The surface this binder covers is mostly greasy: strands and a short helix near the start of the chain offer leucine, isoleucine and phenylalanine side chains, with a few positively charged residues among them. It belongs to an aspartyl/asparaginyl/proline hydroxylase domain-containing protein from Bacteria. The binder is a nanobody, a single antibody domain that reaches its target mainly through three loops, CDR1, CDR2 and CDR3. Every structure and outcome here is computed, and no experiment has checked any of them.

Target sequence: MSFLSAFAEEQGGELSRAKLVSLPPGHRVYPHIDRGEYYALRNRYHLVLQAGAGSWLKTADETVHMQEGELWWFDNKSIHEAFNGTDTDRIHFIFDLKPGATND

Starting design, the first baseline: EVQLVESGGGLVQPGGSLRLSCAASGRTFGILAMGWFRQAPGKGRELVASIISSSGSTYYPDSVEGRFTISRDNAKRMVYLQMNSLRAEDTAVYYCAAIRYLGGPPVTLYWGQGTQVTVSS

This is the structural model for those sequences.
Amino acid sequence: MSFLSAFAEEQGGELSRAKLVSLPPGHRVYPHIDRGEYYALRNRYHLVLQAGAGSWLKTADETVHMQEGELWWFDNKSIHEAFNGTDTDRIHFIFDLKPGATND
Amino acid sequence: EVQLVESGGGLVQPGGSLRLSCAASGRTFGILAMGWFRQAPGKGRELVASIISSSGSTYYPDSVEGRFTISRDNAKRMVYLQMNSLRAEDTAVYYCAAIRYLGGPPVTLYWGQGTQVTVSS
């Protein structure tokens, strides 16, 4: 059983989209919310593959450095932004789970 | 460990096509995803395609969407990048990458050696 299948089962959810993304040195994701029904119904997770110390995520009330190897959830329906202030690429694996009807 | 070996690079004219191949070997269970990155001279590595191992779902940045296609052959443990309508700006070293993760640290990002693609008249 793959990690994705096992984690989805553990969370009582159904895997939706998943992708590998990069943010080049000095680039940013400007402040936004993830809008629409797709995102409203789903929790978005980040598995951090590569992230130098000057890479950060800012939400409404905190700024964090998500470290390599960590699996994160944050509220992408609230304003958030990211910046890669390092000289290496930021690489994340991102996937969305739709909570199931059973016991959630 | 996981070994990745790319092939299929070369010289091609603008508007032409190339197909890159990536052979995966070694400890391949736990691979969540594979992808292709490229690095032009003086630039960082940028993702150009990824494919999810369990679902086969793909992702492309806008710069190559519609021109590049990632695919796989699980029986042969191969991942391919079909590159069509090539432009001079596609000139780069192309790297195959794989992510191995079993549900807790470490996560491991593997790289191939790279294959040169040159688009020039």

Residues are numbered sequentially along each chain. In the predicted starting complex, CDR1 places L32 against the target's F3 and F93, with A33 also on F93. In CDR2, S50 touches the target's L20, I52 lies on A18 and F93, and Y59 covers K19. In CDR3, I99 meets the target's L20 and L49, Y101 rests on F3 and L47, V107 reaches L47, L49 and G69, and L109 sits on I91. Framework residues F37, L47 and W111 add greasy contacts with the target's L20 and I91, while the backbone of R45 hydrogen-bonds to D89.

Trial 1 makes the edit S50→E in CDR2. Under S50→E, predicted affinity for the target goes down, by a large margin. S50 is a small side chain resting on the target's L20; for E50 the model finds no placement it can trust. A likely reason is that a longer, negatively charged side chain sits poorly against a leucine. The baseline stays as it was.

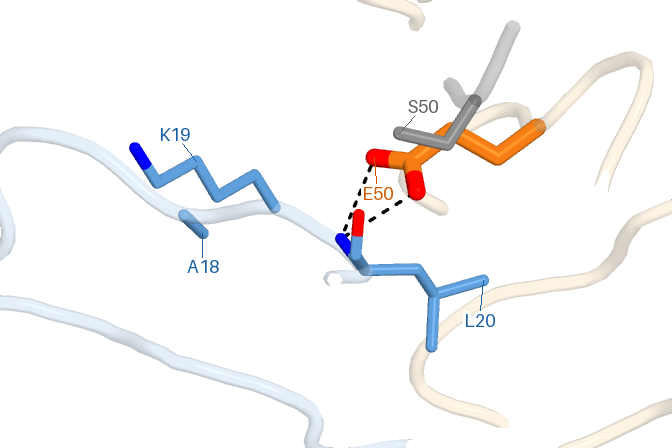
S50→E in close-up, with the old side chain in gray, the new one in orange and the target's A18, K19 and L20 in blue. These views use one predicted model apiece and draw its polar contacts as dashes; a bond that most other predictions lack is treated as absent in the text.

Trial 2 joins two edits, L32→I in CDR1 and I99→V in CDR3. The expected effect on affinity of L32→I + I99→V is beneficial. I32 still covers the target's F3 and F93, and V99 still covers L20 and L49. Elsewhere, the backbone of R45 gains a hydrogen bond to the target's S22, and L109 now touches L49 too. Both swaps keep a greasy side chain on a greasy patch, and a slightly better fit may explain the gain, though the pair can't be split. Both edits are carried forward into the new baseline.

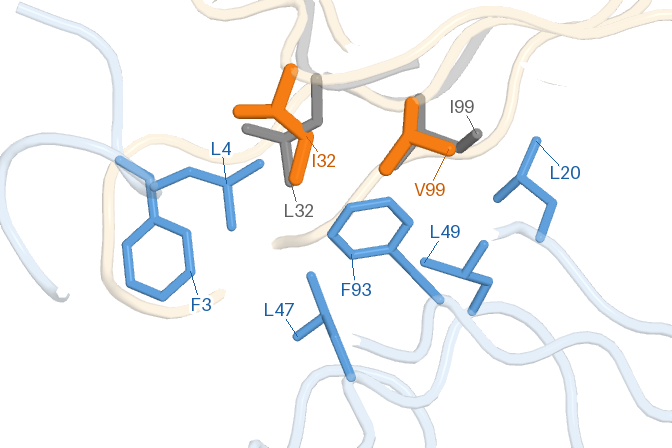
L32→I and I99→V beside the target's F3, L4, L20, L47, L49 and F93.

Trial 3 makes the edit V107→I in CDR3. Under V107→I, the interface with the target is predicted to become weaker. V107 touches the target's L47 and G69 in the baseline; I107 keeps both and adds L49. The contacts therefore don't explain the loss. Perhaps the extra bulk costs more than the added contact returns. The baseline keeps V107.

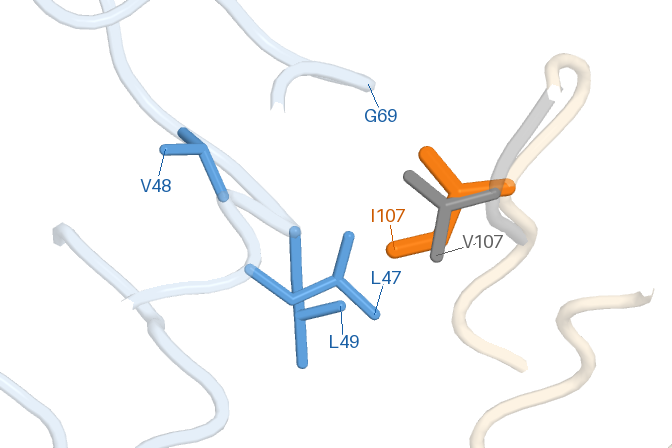
V107→I beside the target's L47, V48, L49 and G69.

Trial 4 turns to the tyrosine of CDR3 with Y101→L. Standing of Y101→L against the baseline: it is predicted to underperform it, and badly. Y101 lies on the target's F3 and L47, but L101 has no reliable modelled position. Leucine is greasy too, so the likely loss is the aromatic ring, which offers a broad face to F3. Y101 stays.

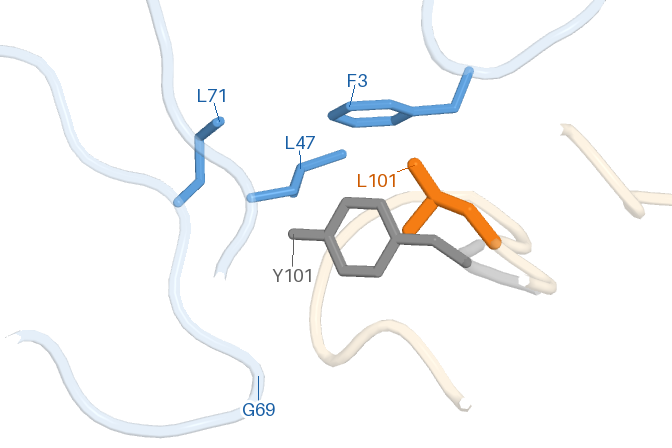
Y101→L beside the target's F3, L47, G69 and L71.

Trial 5 repeats that edit with a CDR2 partner: Y59→Q + Y101→L. Evaluated computationally, the pair hurts predicted binding severely. Here L101 does hold F3 and L47, and Q59 still touches the target's K19. I32 moves from F3 to L4, and the R45 backbone bond to S22 disappears; new contacts from I52 to K19 and from P105 to F3 don't make up for it. Since Y101→L alone also falls far behind, it probably accounts for much of the loss; the share due to Y59→Q is unknown. The baseline is unchanged.

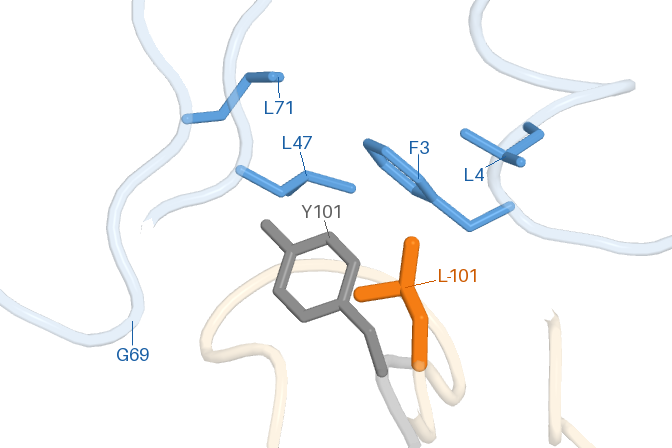
Y101→L, from the pair with Y59→Q, beside the target's F3, L4, L47, G69 and L71.

Trial 6 combines I52→S in CDR2 with V107→I in CDR3. Under I52→S + V107→I, predicted affinity for the target goes down sharply. I52 sits on the target's A18 and F93, and V107 on L47 and G69; neither replacement is placed with confidence. V107→I alone costs less than this, so I52→S plausibly adds to the damage by putting a small polar group where a greasy one was. The baseline keeps both original residues.

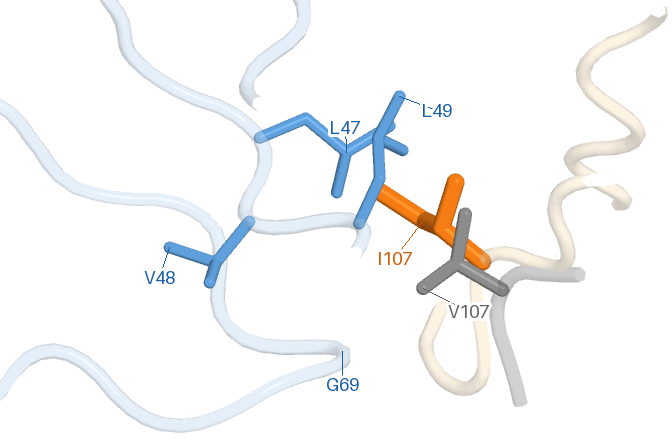
V107→I, from the pair with I52→S, laid onto the earlier design's pose beside the target's L47, V48, L49 and G69.

Trial 7 returns to CDR2 with S50→I. The expected effect on affinity of S50→I is detrimental, and large. S50 touches the target's L20, a neighbor that might seem to welcome grease, yet I50 gets no dependable pose. Its bulk is the likelier problem. S50 remains in the baseline.

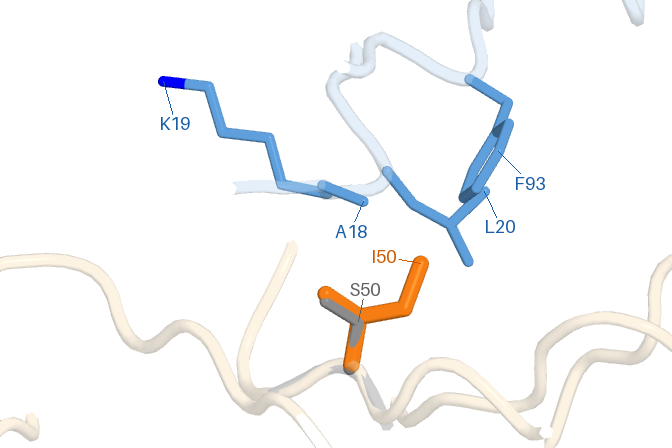
S50→I laid onto the earlier design's pose beside the target's A18, K19, L20 and F93.

Trial 8 makes the edit Y101→R. Under Y101→R, the interface with the target is predicted to become much weaker. Y101's contacts with the target's F3 and L47 give way to an arginine the model can't place securely. A positive charge facing a phenylalanine and a leucine probably gives up more than its length can recover. Y101 stays.

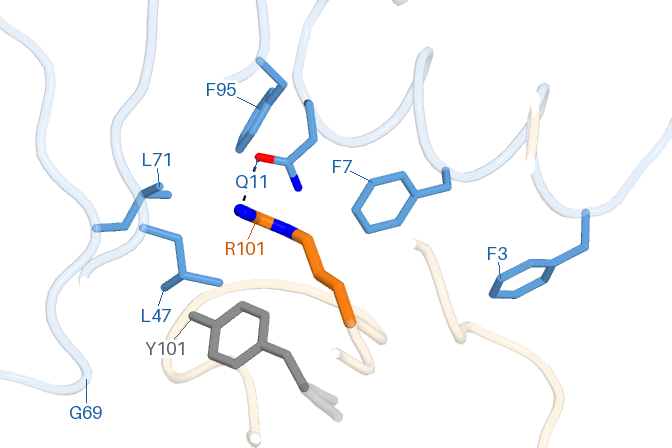
Y101→R beside the target's F3, F7, Q11, L47, G69, L71 and F95.

Trial 9 tries a small side chain at the same position, Y101→T. Standing of Y101→T against the baseline: it is predicted to underperform it by a wide margin. T101 has no trustworthy position over the target's F3 and L47. Threonine is probably too small to fill the space the ring occupied. The baseline is kept.

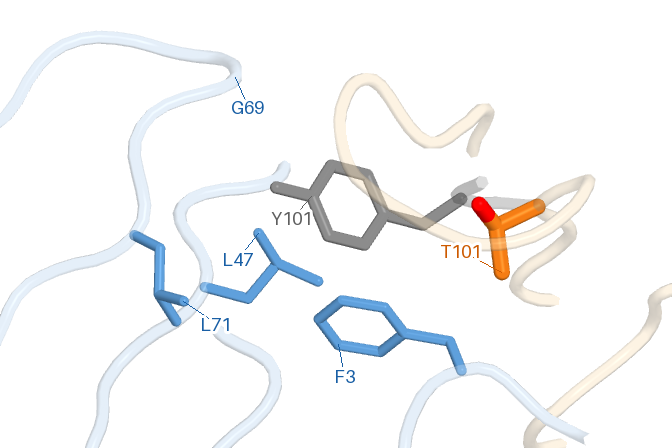
Y101→T beside the target's F3, L47, G69 and L71.

Trial 10 makes the edit Y101→H, which keeps an aromatic ring. Evaluated computationally, Y101→H hurts predicted binding badly. Again the tyrosine's contacts with the target's F3 and L47 have no confidently modelled replacement. Histidine's ring is smaller and more polar than tyrosine's, which suggests that having a ring is not enough by itself. Y101 stays in the baseline.

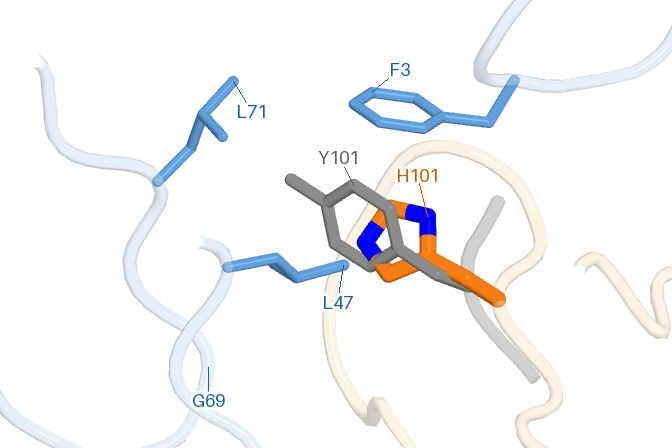
Y101→H beside the target's F3, L47, G69 and L71.

Trial 11 makes the edit F29→S in CDR1. Under F29→S, predicted affinity for the target goes up. Neither F29 nor S29 has a lasting contact with the target, so the interface doesn't explain the gain. Any benefit would have to be indirect, and its source is unclear. S29 is carried forward into the new baseline.

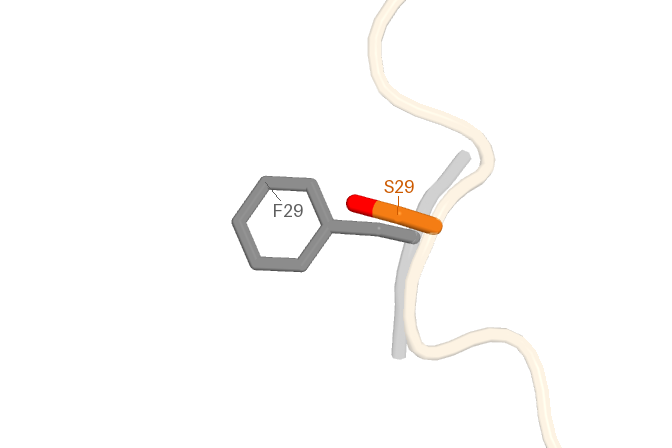
F29→S in CDR1, with no target residue close enough to be drawn.

Trial 12 places two arginines at once, Y59→R in CDR2 and L109→R in CDR3. The expected effect on affinity of Y59→R + L109→R is strongly detrimental. Y59 covers the target's K19 and L109 sits on L49 and I91; neither arginine is placed reliably. One new positive charge faces a lysine and the other a greasy patch, so both are plausible culprits, and nothing here separates them. The baseline keeps Y59 and L109.

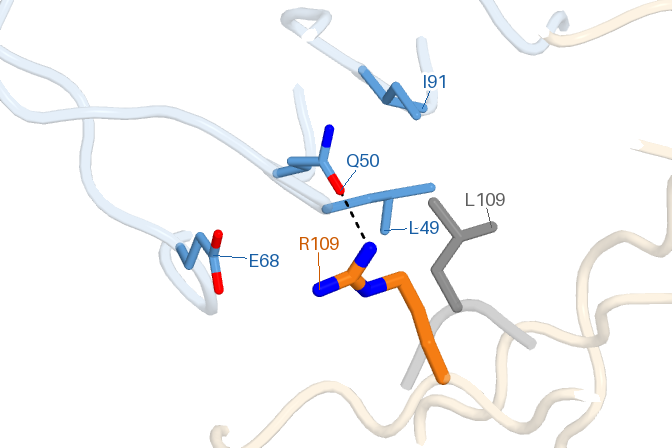
L109→R, from the pair with Y59→R, beside the target's L49, Q50, E68 and I91.

Trial 13 makes the edit S50→N. Under S50→N, the interface with the target is predicted to become stronger. S50 only touches the target's L20. The N50 side chain hydrogen-bonds to the backbone of A18 and L20 while also contacting K19 and L20. Y59 gains R17, though V99 lets go of L20. An uncharged polar side chain that can bond to exposed backbone is a reasonable explanation. N50 is carried forward into the new baseline.

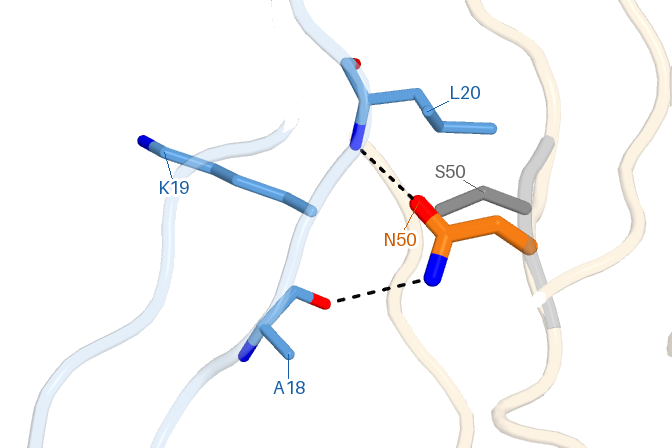
S50→N beside the target's A18, K19 and L20.

Trial 14 joins N50→D in CDR2 with G103→D in CDR3. Standing of N50→D + G103→D against the baseline: the pair is predicted to underperform it heavily. N50's hydrogen bonds to the target's A18 and L20 have no confident counterpart, and D103, replacing a glycine that just grazes F3, is equally uncertain. Two added negative charges may suit this greasy surface badly, but the pair doesn't show which matters more. The baseline keeps N50 and G103.

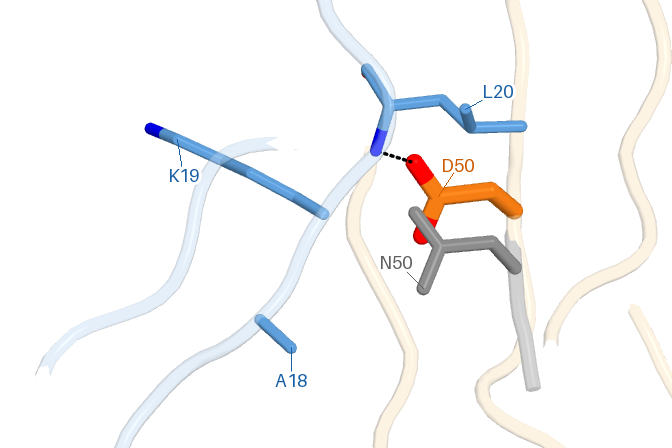
N50→D, from the pair with G103→D, beside the target's A18, K19 and L20.

Trial 15 makes the edit Y59→D. Evaluated computationally, Y59→D hurts predicted binding. Y59 lies over the target's R17 and K19, where an acid might look attractive. D59 touches only K19, however, and N50 loses its bond to the backbone of A18; F37 gains I91. The tyrosine's larger surface probably matters more here than opposite charge. Y59 stays.

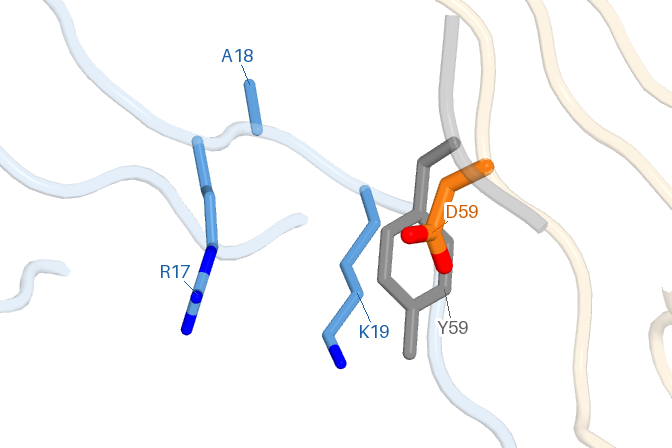
Y59→D beside the target's R17, A18 and K19.

Trial 16 enlarges two CDR3 residues with V99→F + G103→I. Under this pair, predicted affinity for the target goes down. F99 reaches the target's L20, L47, L49 and F93, where V99 met only L49, and I103 settles on F3. I32 also gains L4, but A33 loses F93 and V107 loses L47. Added bulk may be displacing neighbors, though the two edits can't be judged separately. The baseline is unchanged.

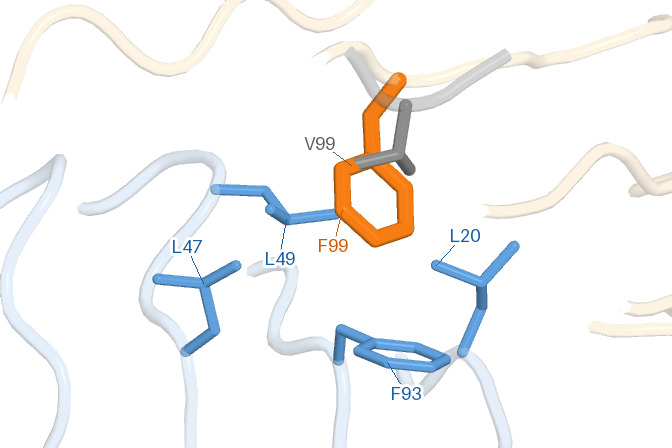
V99→F, from the pair with G103→I, beside the target's L20, L47, L49 and F93.

Trial 17 tests N50→D by itself. The expected effect on affinity of N50→D is detrimental, and large. D50 still touches the target's K19 and L20 and bonds to the backbone of L20, but its bond to A18 is gone. I32 also loses F3, and Y59 loses R17. The negative charge is the likely fault, even with K19 close by. This shows the edit is costly without G103→D. N50 stays.

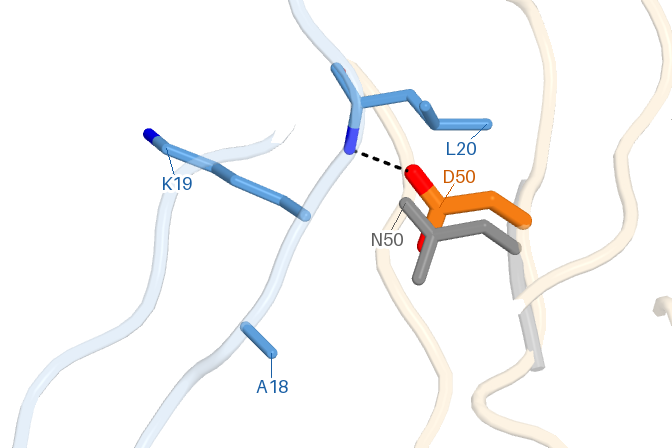
N50→D beside the target's A18, K19 and L20.

Trial 18 joins I32→L in CDR1 with N50→S in CDR2, restoring the starting residue at both positions. Under I32→L + N50→S, the interface with the target is predicted to become much weaker. L32 keeps the target's F3 and F93, but S50 touches only L20, without N50's hydrogen bonds, and Y59 loses R17. New contacts from F37 to I91 and V99 to L20, plus a backbone bond from the binder's L47 to S22, don't compensate. Losing N50's bonds probably contributes; the share due to I32→L is open. The baseline keeps I32 and N50.

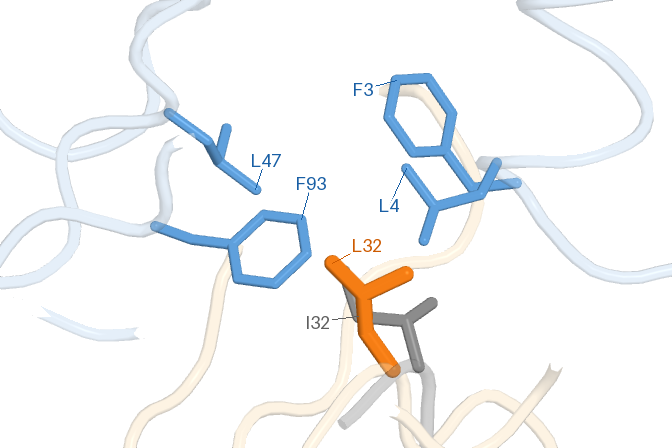
I32→L, from the pair with N50→S, beside the target's F3, L4, L47 and F93.

The last baseline is the best design overall. It carries F29→S, L32→I, S50→N and I99→V, and is predicted to rank far above the start.

Final design: EVQLVESGGGLVQPGGSLRLSCAASGRTSGIIAMGWFRQAPGKGRELVANIISSSGSTYYPDSVEGRFTISRDNAKRMVYLQMNSLRAEDTAVYYCAAVRYLGGPPVTLYWGQGTQVTVSS

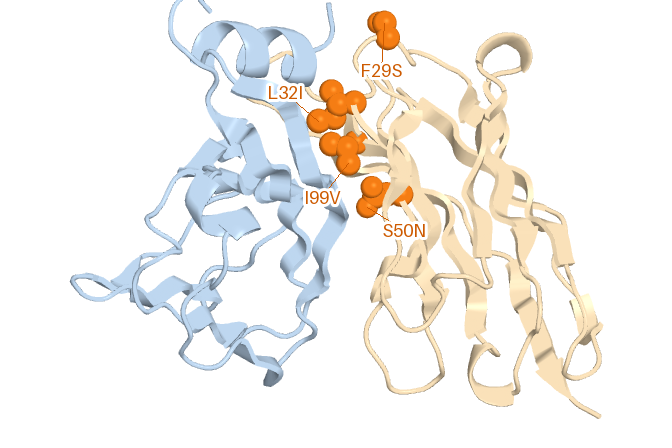
The whole final complex, with the target in pale blue, the binder in pale orange and the side chains that differ from the start as orange spheres.

What does this target want from a binder? The predictions favor a greasy interface with one well-placed polar anchor. Position 101 wants tyrosine over the target's F3 and L47: leucine, arginine, threonine and histidine all fall far behind. Position 50 wants a modest, uncharged polar side chain. Asparagine, bonding to the backbone of A18 and L20, does best; serine is workable, while glutamate, aspartate and isoleucine are to be avoided.

Position 107 favors valine over isoleucine, so more contact isn't always better. Position 59 favors tyrosine beside R17 and K19; aspartate alone is worse, and glutamine and arginine were tried only in losing pairs. Isoleucine at 32 and valine at 99 are favored as a pair, with their separate shares unknown. Greasy residues at 52 and 109 look worth keeping, although their polar replacements also came only in pairs. Serine at 29 is favored for reasons the contacts don't reveal. Above all, the predictions advise against putting charge into the greasy center or adding bulk simply to gain contacts.